The target is the Fe/B12 periplasmic-binding domain-containing protein from Holophagaceae.

Target sequence, possibly a single domain: MQIARTGSREISITGNIKTTDDYLAIRRMAQDLVEEGVTAITFLIDASLSMPSSVIGYFVKLVKRDKIALRMVIEDPRLLELLEELGLKDAFGAVGKTA

Starting nanobody, numbered sequentially rather than by an antibody scheme: QVQLVESGGGLVQAGGSLRLSCAASGRGFSIFLAGWFRQAPGKERDIVAAIRWDGGRTYYADSVKGRFTISRDNAKNTVYLQMNSLKPEDTAVYYCNALLVEPGTDDFEDSWGQGTQVTVSS

Structure prediction before any mutation:
Amino acid sequence: MQIARTGSREISITGNIKTTDDYLAIRRMAQDLVEEGVTAITFLIDASLSMPSSVIGYFVKLVKRDKIALRMVIEDPRLLELLEELGLKDAFGAVGKTA
Amino acid sequence: QVQLVESGGGLVQAGGSLRLSCAASGRGFSIFLAGWFRQAPGKERDIVAAIRWDGGRTYYADSVKGRFTISRDNAKNTVYLQMNSLKPEDTAVYYCNALLVEPGTDDFEDSWGQGTQVTVSS
Repeated sequence: MQIARTGSREISITGNIKTTDDYLAIRRMAQDLVEEGVTAITFLIDASLSMPSSVIGYFVKLVKRDKIALRMVIEDPRLLELLEELGLKDAFGAVGKTA
Repeated sequence: QVQLVESGGGLVQAGGSLRLSCAASGRGFSIFLAGWFRQAPGKERDIVAAIRWDGGRTYYADSVKGRFTISRDNAKNTVYLQMNSLKPEDTAVYYCNALLVEPGTDDFEDSWGQGTQVTVSS
């Protein structure tokens, strides 16, 4: 997994989100934005097929505790299906990449 | 101090069935999400199936759809994986995972079992 800050409120994730190190990297970069005072974060997720429960738990915490409005632009339909089937699509603001 | 204990693994011939169980023990938690992951030698750990504790919504990886069924028993804090029509490609160590929350808070903790070996012979 590669992760980069690509805007004042935007984080780009390339590759599969799988490991504890992936979780820690996502958490660190998103927390930096929260500490800067953002109220919304967009994640661009271009290749991940899934995500670990630790990452899901962190995103729920961002929405519920930190009151962050999440948006996720998800390229792989398998990840979008995972979030939709688990009832998390709307909570995470997850949308597919169209046309 | 929550512990996840897997059971039900073993050796089975292709086409056979196994049922995995994962019991969560401890106090002062609710389960938000539970699931099964598997890791074959030399490969990364991959999701197999997951279940929301609230409402019981499920997810299955494409490679197991129609063959595996995840279920839960809320009273026993136990998640199950019924594995039917097993293939040699299903050979792996299977890990139970649960995302736990303390009641009345939004603090989440990730917990893993130690794993149970499933071996499918041709």

All structures here are computed, so read every effect on binding as a prediction, not a measurement.

## Step 1: Leu33 to Ser

Next to the starting design, our current lead, the Leu33 to Ser variant is predicted to bind far worse. Leu33, in the binder's CDR1, rests against target Leu86, and with serine there the complex cannot be modelled reliably. A small polar side chain probably leaves this hydrophobic spot uncovered, so leucine stays.

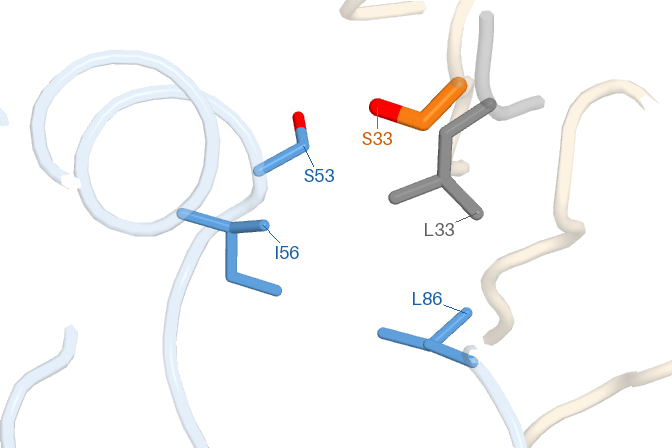
Leu33 to Ser near target Ser53, Ile56 and Leu86, with the old side chain gray, the new one orange and target residues blue, as in all close-ups. In every panel, a dashed line is a polar contact in that particular model; the description keeps to bonds found in a majority of the models.

## Step 2: Leu99 to Ile

The modelled complex with the Leu99 to Ile variant is less tight than the current lead's. Binder Leu99, in CDR3, lies against a target helix at Ser53 and Gly57. Isoleucine keeps that contact and reaches Ile56 too, while the binder's Arg57 stops leaning on target Glu85. The contacts don't clearly explain the decline, though branching next to the backbone may fit poorly here. We keep leucine.

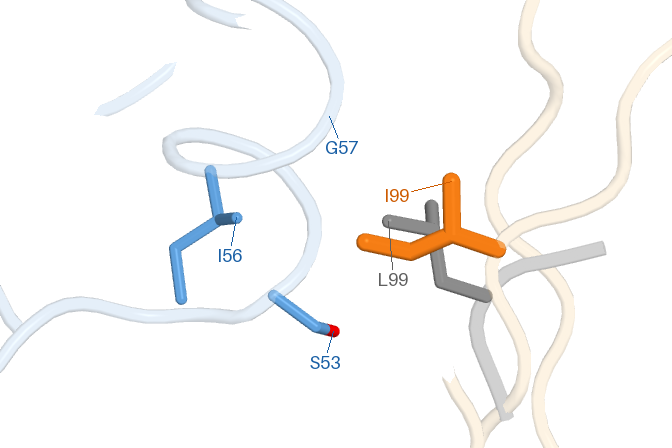
Leu99 to Ile beside target Ser53, Ile56 and Gly57.

## Step 3: Arg57 to His, Leu99 to Ile

With Arg57 to His and Leu99 to Ile together, the interaction is predicted to be disfavoured. Binder Arg57, in CDR2, hydrogen bonds to the backbone of target Glu84 and Glu85. The shorter histidine loses those bonds but still touches target Leu86 and Gly87. Since Ile99 is unfavourable by itself, we can't blame the histidine. Neither is kept.

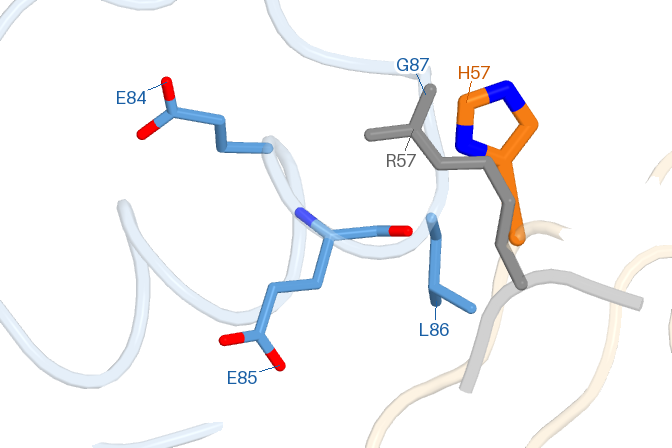
Arg57 to His with target Glu84, Glu85, Leu86 and Gly87.

## Step 4: Arg52 to Lys, Leu99 to Ile

Here we examine Arg52 to Lys with Leu99 to Ile, and predicted binding is greatly diminished. The binder's CDR2 residue Arg52 lies against target Leu86 and hydrogen bonds to its backbone, whereas the variant yields no dependable binding mode. Ile99 alone is less damaging, which suggests that lysine, despite its matching charge, can't replace arginine's flat guanidinium group. Both are dropped.

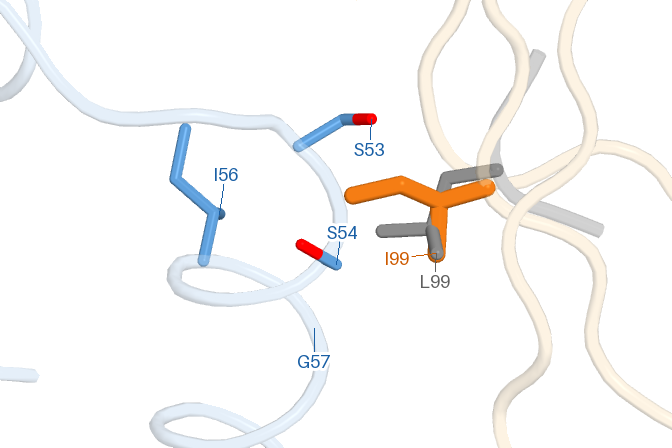
Leu99 to Ile near target Ser53, Ser54, Ile56 and Gly57.

## Step 5: Val101 to Glu, Asp106 to Ser

For the variant with Val101 to Glu and Asp106 to Ser, we'd expect stronger binding than the current lead's. Both sit in the binder's CDR3. Position 101 has no consistent target contact before or after, and position 106 goes from resting on target Lys64 to merely brushing Lys61, Lys64 and Arg65.

These contacts don't account for the gain. The pair may place negative charge better near that basic patch, but neither substitution can be credited separately. This variant becomes the current lead.

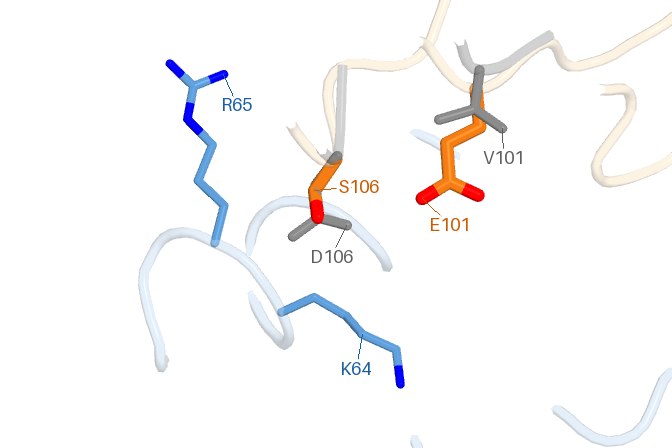
Asp106 to Ser and Val101 to Glu, with target Lys64 and Arg65.

## Step 6: Leu99 to Ile, Ser106 to Gly

Relative to the current lead, Leu99 to Ile with Ser106 to Gly seems to disfavour the modelled complex. Leucine and isoleucine now meet the same target residues, Ser53, Ile56 and Gly57, while the binder's Gly106 only grazes target Arg65. Glycine could loosen the loop, but the earlier result with Ile99 may be explanation enough. The lead is unchanged.

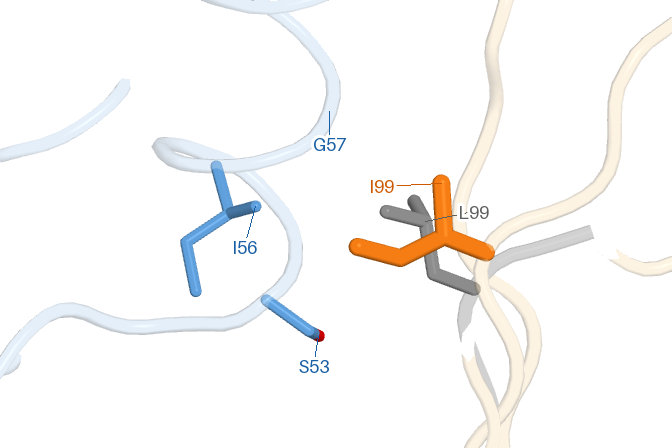
Leu99 to Ile against target Ser53, Ile56 and Gly57.

## Step 7: Arg57 to Ser

Next to the current lead, the Arg57 to Ser variant is predicted to bind about equally well. Serine gives up the hydrogen bonds to the backbone of target Glu84 and Glu85 and hardly reaches Glu85 and Leu86. Those bonds apparently add little, perhaps because water can satisfy the same groups. With nothing gained, arginine stays.

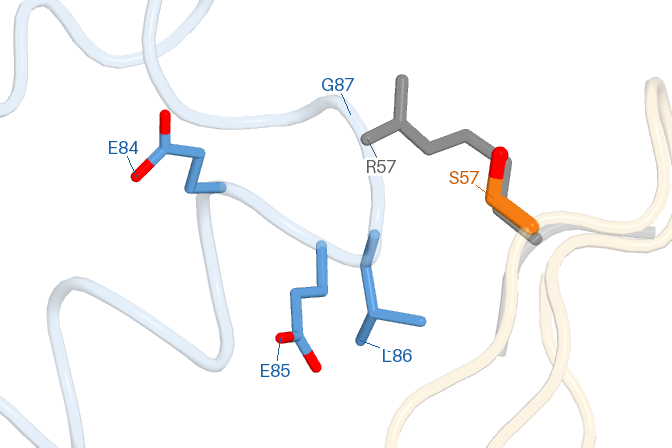
Arg57 to Ser with target Glu84, Glu85, Leu86 and Gly87.

## Step 8: Leu33 to Tyr, Leu99 to Arg

The complex with Leu33 to Tyr and Leu99 to Arg is predicted to be far less tight than the current lead's. Binder Leu33 touches target Ile56 and Leu86, and Leu99 covers the helix around Gly57. The variant has no trustworthy placement. Burying a hydroxyl or a charge on this largely nonpolar surface could be costly, but we can't separate the effects. Neither carries forward.

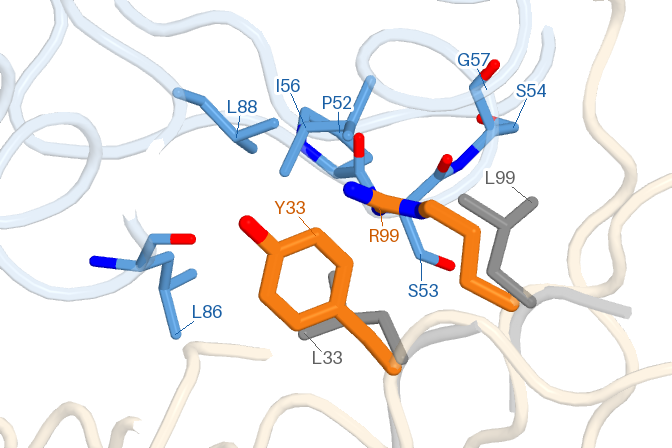
Leu33 to Tyr and Leu99 to Arg, laid onto the earlier design's pose near target Ser53, Ile56, Gly57 and Leu86.

## Step 9: Arg52 to Ser

Under Arg52 to Ser, the interaction is expected to be strongly disfavoured. Serine is probably too short to reproduce arginine's packing and backbone hydrogen bond at target Leu86, and no convincing complex emerges. This substitution comes alone, so it shows that binder Arg52 matters in a way that Arg57 does not. Arg52 is retained.

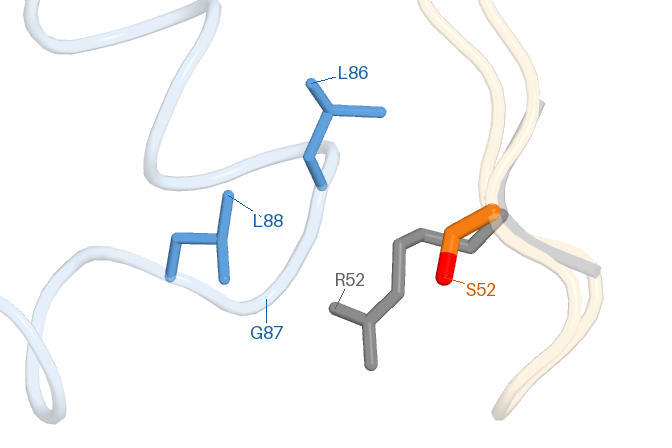
Arg52 to Ser near target Leu86, Gly87 and Leu88.

## Step 10: Arg57 to Glu

Here Arg57 to Glu is examined, and predicted binding is essentially unaffected. Glutamate keeps only the contact with target Leu86. Even reversing the charge beside target Glu84 and Glu85 has no clear cost, which suggests a tolerant position at the rim. The lead keeps arginine.

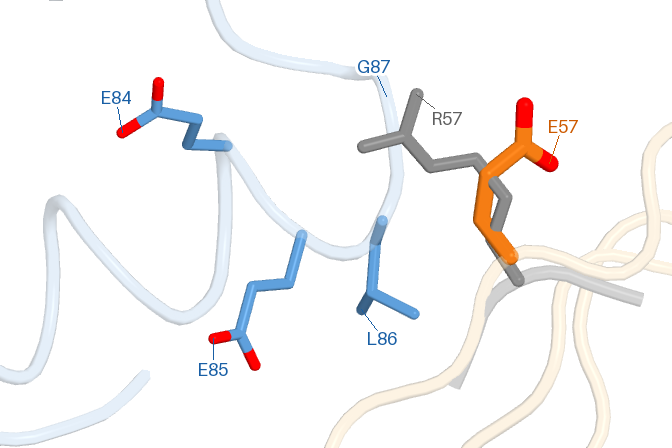
Arg57 to Glu with target Glu84, Glu85, Leu86 and Gly87.

## Step 11: Leu33 to Phe

For the Leu33 to Phe variant, we'd expect far stronger binding than the current lead's. Where leucine reaches target Ile56 and Leu86, the ring also meets Ser53, Gly57 and Leu88. It likely fills the hydrophobic space between the two target helices more completely, without the hydroxyl that tyrosine brings.

The binder also shifts. Its Phe32 gains contact with target Gly57 and Lys61, and its Ala34 backbone hydrogen bonds to target Ser53. Binder Lys65 loses its salt bridge to target Glu81, and binder Asn97 its original hydrogen bond to Ser53, but the new fit evidently outweighs these losses. This is now the current lead.

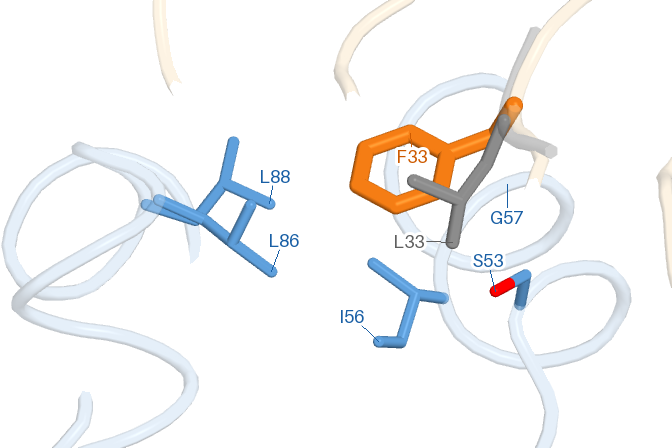
Leu33 to Phe among target Ser53, Ile56, Gly57, Leu86 and Leu88, with the old binder laid onto the new pose.

## Step 12: Phe32 to Tyr, Phe33 to Pro

Relative to the current lead, Phe32 to Tyr with Phe33 to Pro seems to strongly disfavour complex formation in the models. Binder Phe32 covers target Gly57, Val60 and Lys61, with Phe33 seated alongside, but the variant can't be placed with confidence. Proline removes a valuable ring and constrains CDR1, making it the likelier cause, though tyrosine isn't tested alone. Both phenylalanines stay.

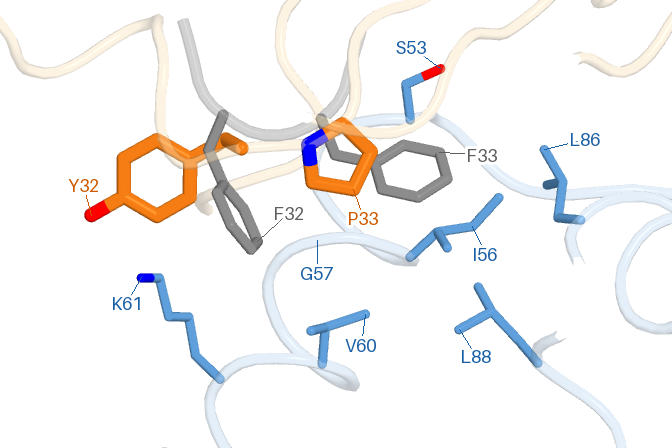
Phe32 to Tyr and Phe33 to Pro, laid onto the earlier design's pose near target Ile56, Gly57, Val60 and Leu86.

## Step 13: Arg57 to Gln, Phe108 to His

Next to the current lead, the variant with Arg57 to Gln and Phe108 to His is predicted to bind about as well. Binder position 57 now just touches target Leu86, with either side chain. In CDR3, Phe108 lies against target Arg27, Tyr58, Lys61 and Arg65. Histidine keeps the Arg27 and Tyr58 contacts, including a backbone hydrogen bond to Arg27, and trades the others for a hydrogen bond to target Tyr23. The exchange looks roughly even, and neither substitution is adopted.

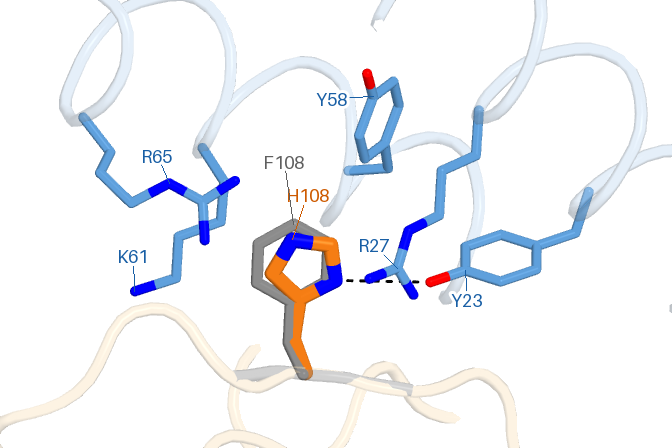
Phe108 to His with target Tyr23, Arg27, Tyr58, Lys61 and Arg65.

## Step 14: Phe32 to Leu, Phe108 to Tyr

The predicted complex with Phe32 to Leu and Phe108 to Tyr is much less tight than the current lead's. The binder's two rings both touch target Lys61, and changing them leaves no reliable arrangement. Leucine may cover the helix at Gly57 and Val60 poorly, or tyrosine's hydroxyl may crowd its neighbours. We can't tell which, and keep neither.

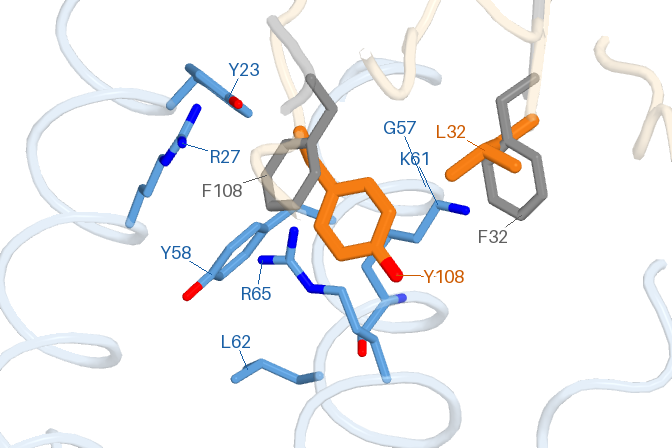
Phe32 to Leu and Phe108 to Tyr, laid onto the earlier design's pose near target Arg27, Gly57, Tyr58 and Lys61.

## Step 15: Tyr59 to Trp, Leu99 to Thr

With Tyr59 to Trp and Leu99 to Thr, the interaction is expected to be heavily disfavoured. In CDR2, tryptophan meets the same target residues as tyrosine: Leu82, Glu85 and Leu86. Threonine keeps target Gly57 but loses leucine's contacts with Tyr23 and Ser54. Binder Glu101 gains a salt bridge to target Arg65, while Ser106 loses its backbone hydrogen bond there. Lost packing at 99 is a plausible cause, although tryptophan may contribute. Both are discarded.

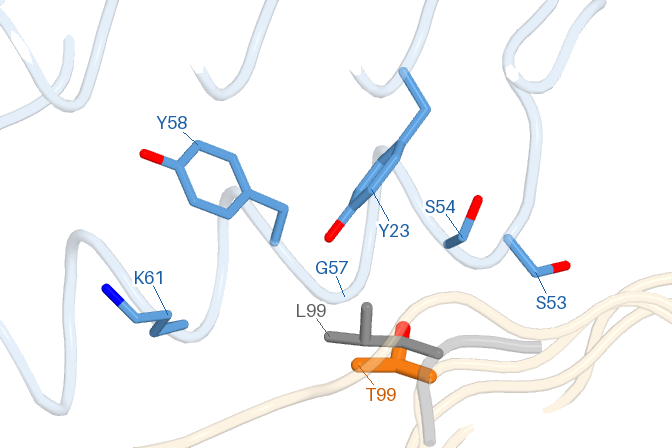
Leu99 to Thr near target Tyr23, Ser54 and Gly57.

## Step 16: Leu99 to Val

Here we examine Leu99 to Val alone, and predicted binding is sharply diminished, with no credible docked structure. Valine is hydrophobic but probably too short to span target Tyr23, Ser54 and Gly57. Like isoleucine and threonine, it also branches next to the backbone, so leucine's shape appears to matter. Leu99 stays.

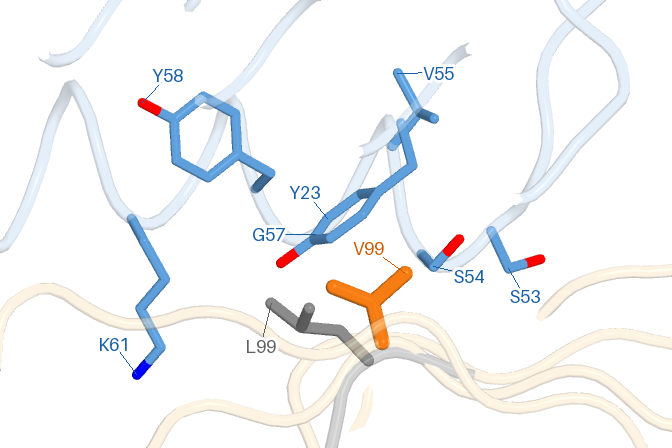
Leu99 to Val, laid onto the earlier design's pose near target Tyr23, Ser54 and Gly57.

## What this target wants

The best design overall comes from step 11 and carries Leu33 to Phe, Val101 to Glu and Asp106 to Ser. It has a confidently modelled interface and is predicted to bind far better than the start.

Final sequence: QVQLVESGGGLVQAGGSLRLSCAASGRGFSIFFAGWFRQAPGKERDIVAAIRWDGGRTYYADSVKGRFTISRDNAKNTVYLQMNSLKPEDTAVYYCNALLEEPGTSDFEDSWGQGTQVTVSS

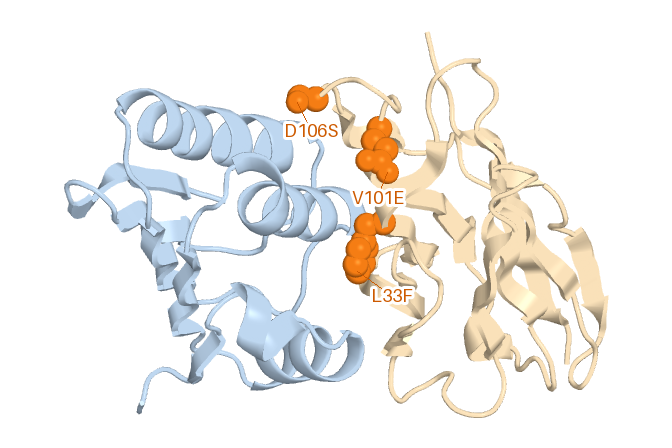
The whole final complex, with the target pale blue, the binder pale orange and side chains that differ from the start as orange spheres.

The predictions favour well-fitted hydrophobic side chains at the centre: phenylalanine at binder position 33 against target Ile56, Leu86 and Leu88, and leucine at 99 across target Tyr23, Ser54 and Gly57. They also favour arginine at 52, bonded to the backbone of target Leu86. Binder Phe32, over target Val60, and Tyr59, over target Leu82 and Leu86, are worth keeping, though neither is changed in isolation.

The edges look more forgiving. Binder position 57 accepts serine, glutamate or glutamine, and 108 takes histidine alongside Gln57. Glu101 and Ser106 are favoured as a pair, and in the final model they form a salt bridge to target Lys61 and a backbone hydrogen bond to target Arg65, respectively.

The predictions argue against a small polar residue at 33, shortening Arg52, and isoleucine or valine at 99. Variants with threonine or arginine at 99, or tyrosine or proline at 33, also fare badly, though always with a second substitution present.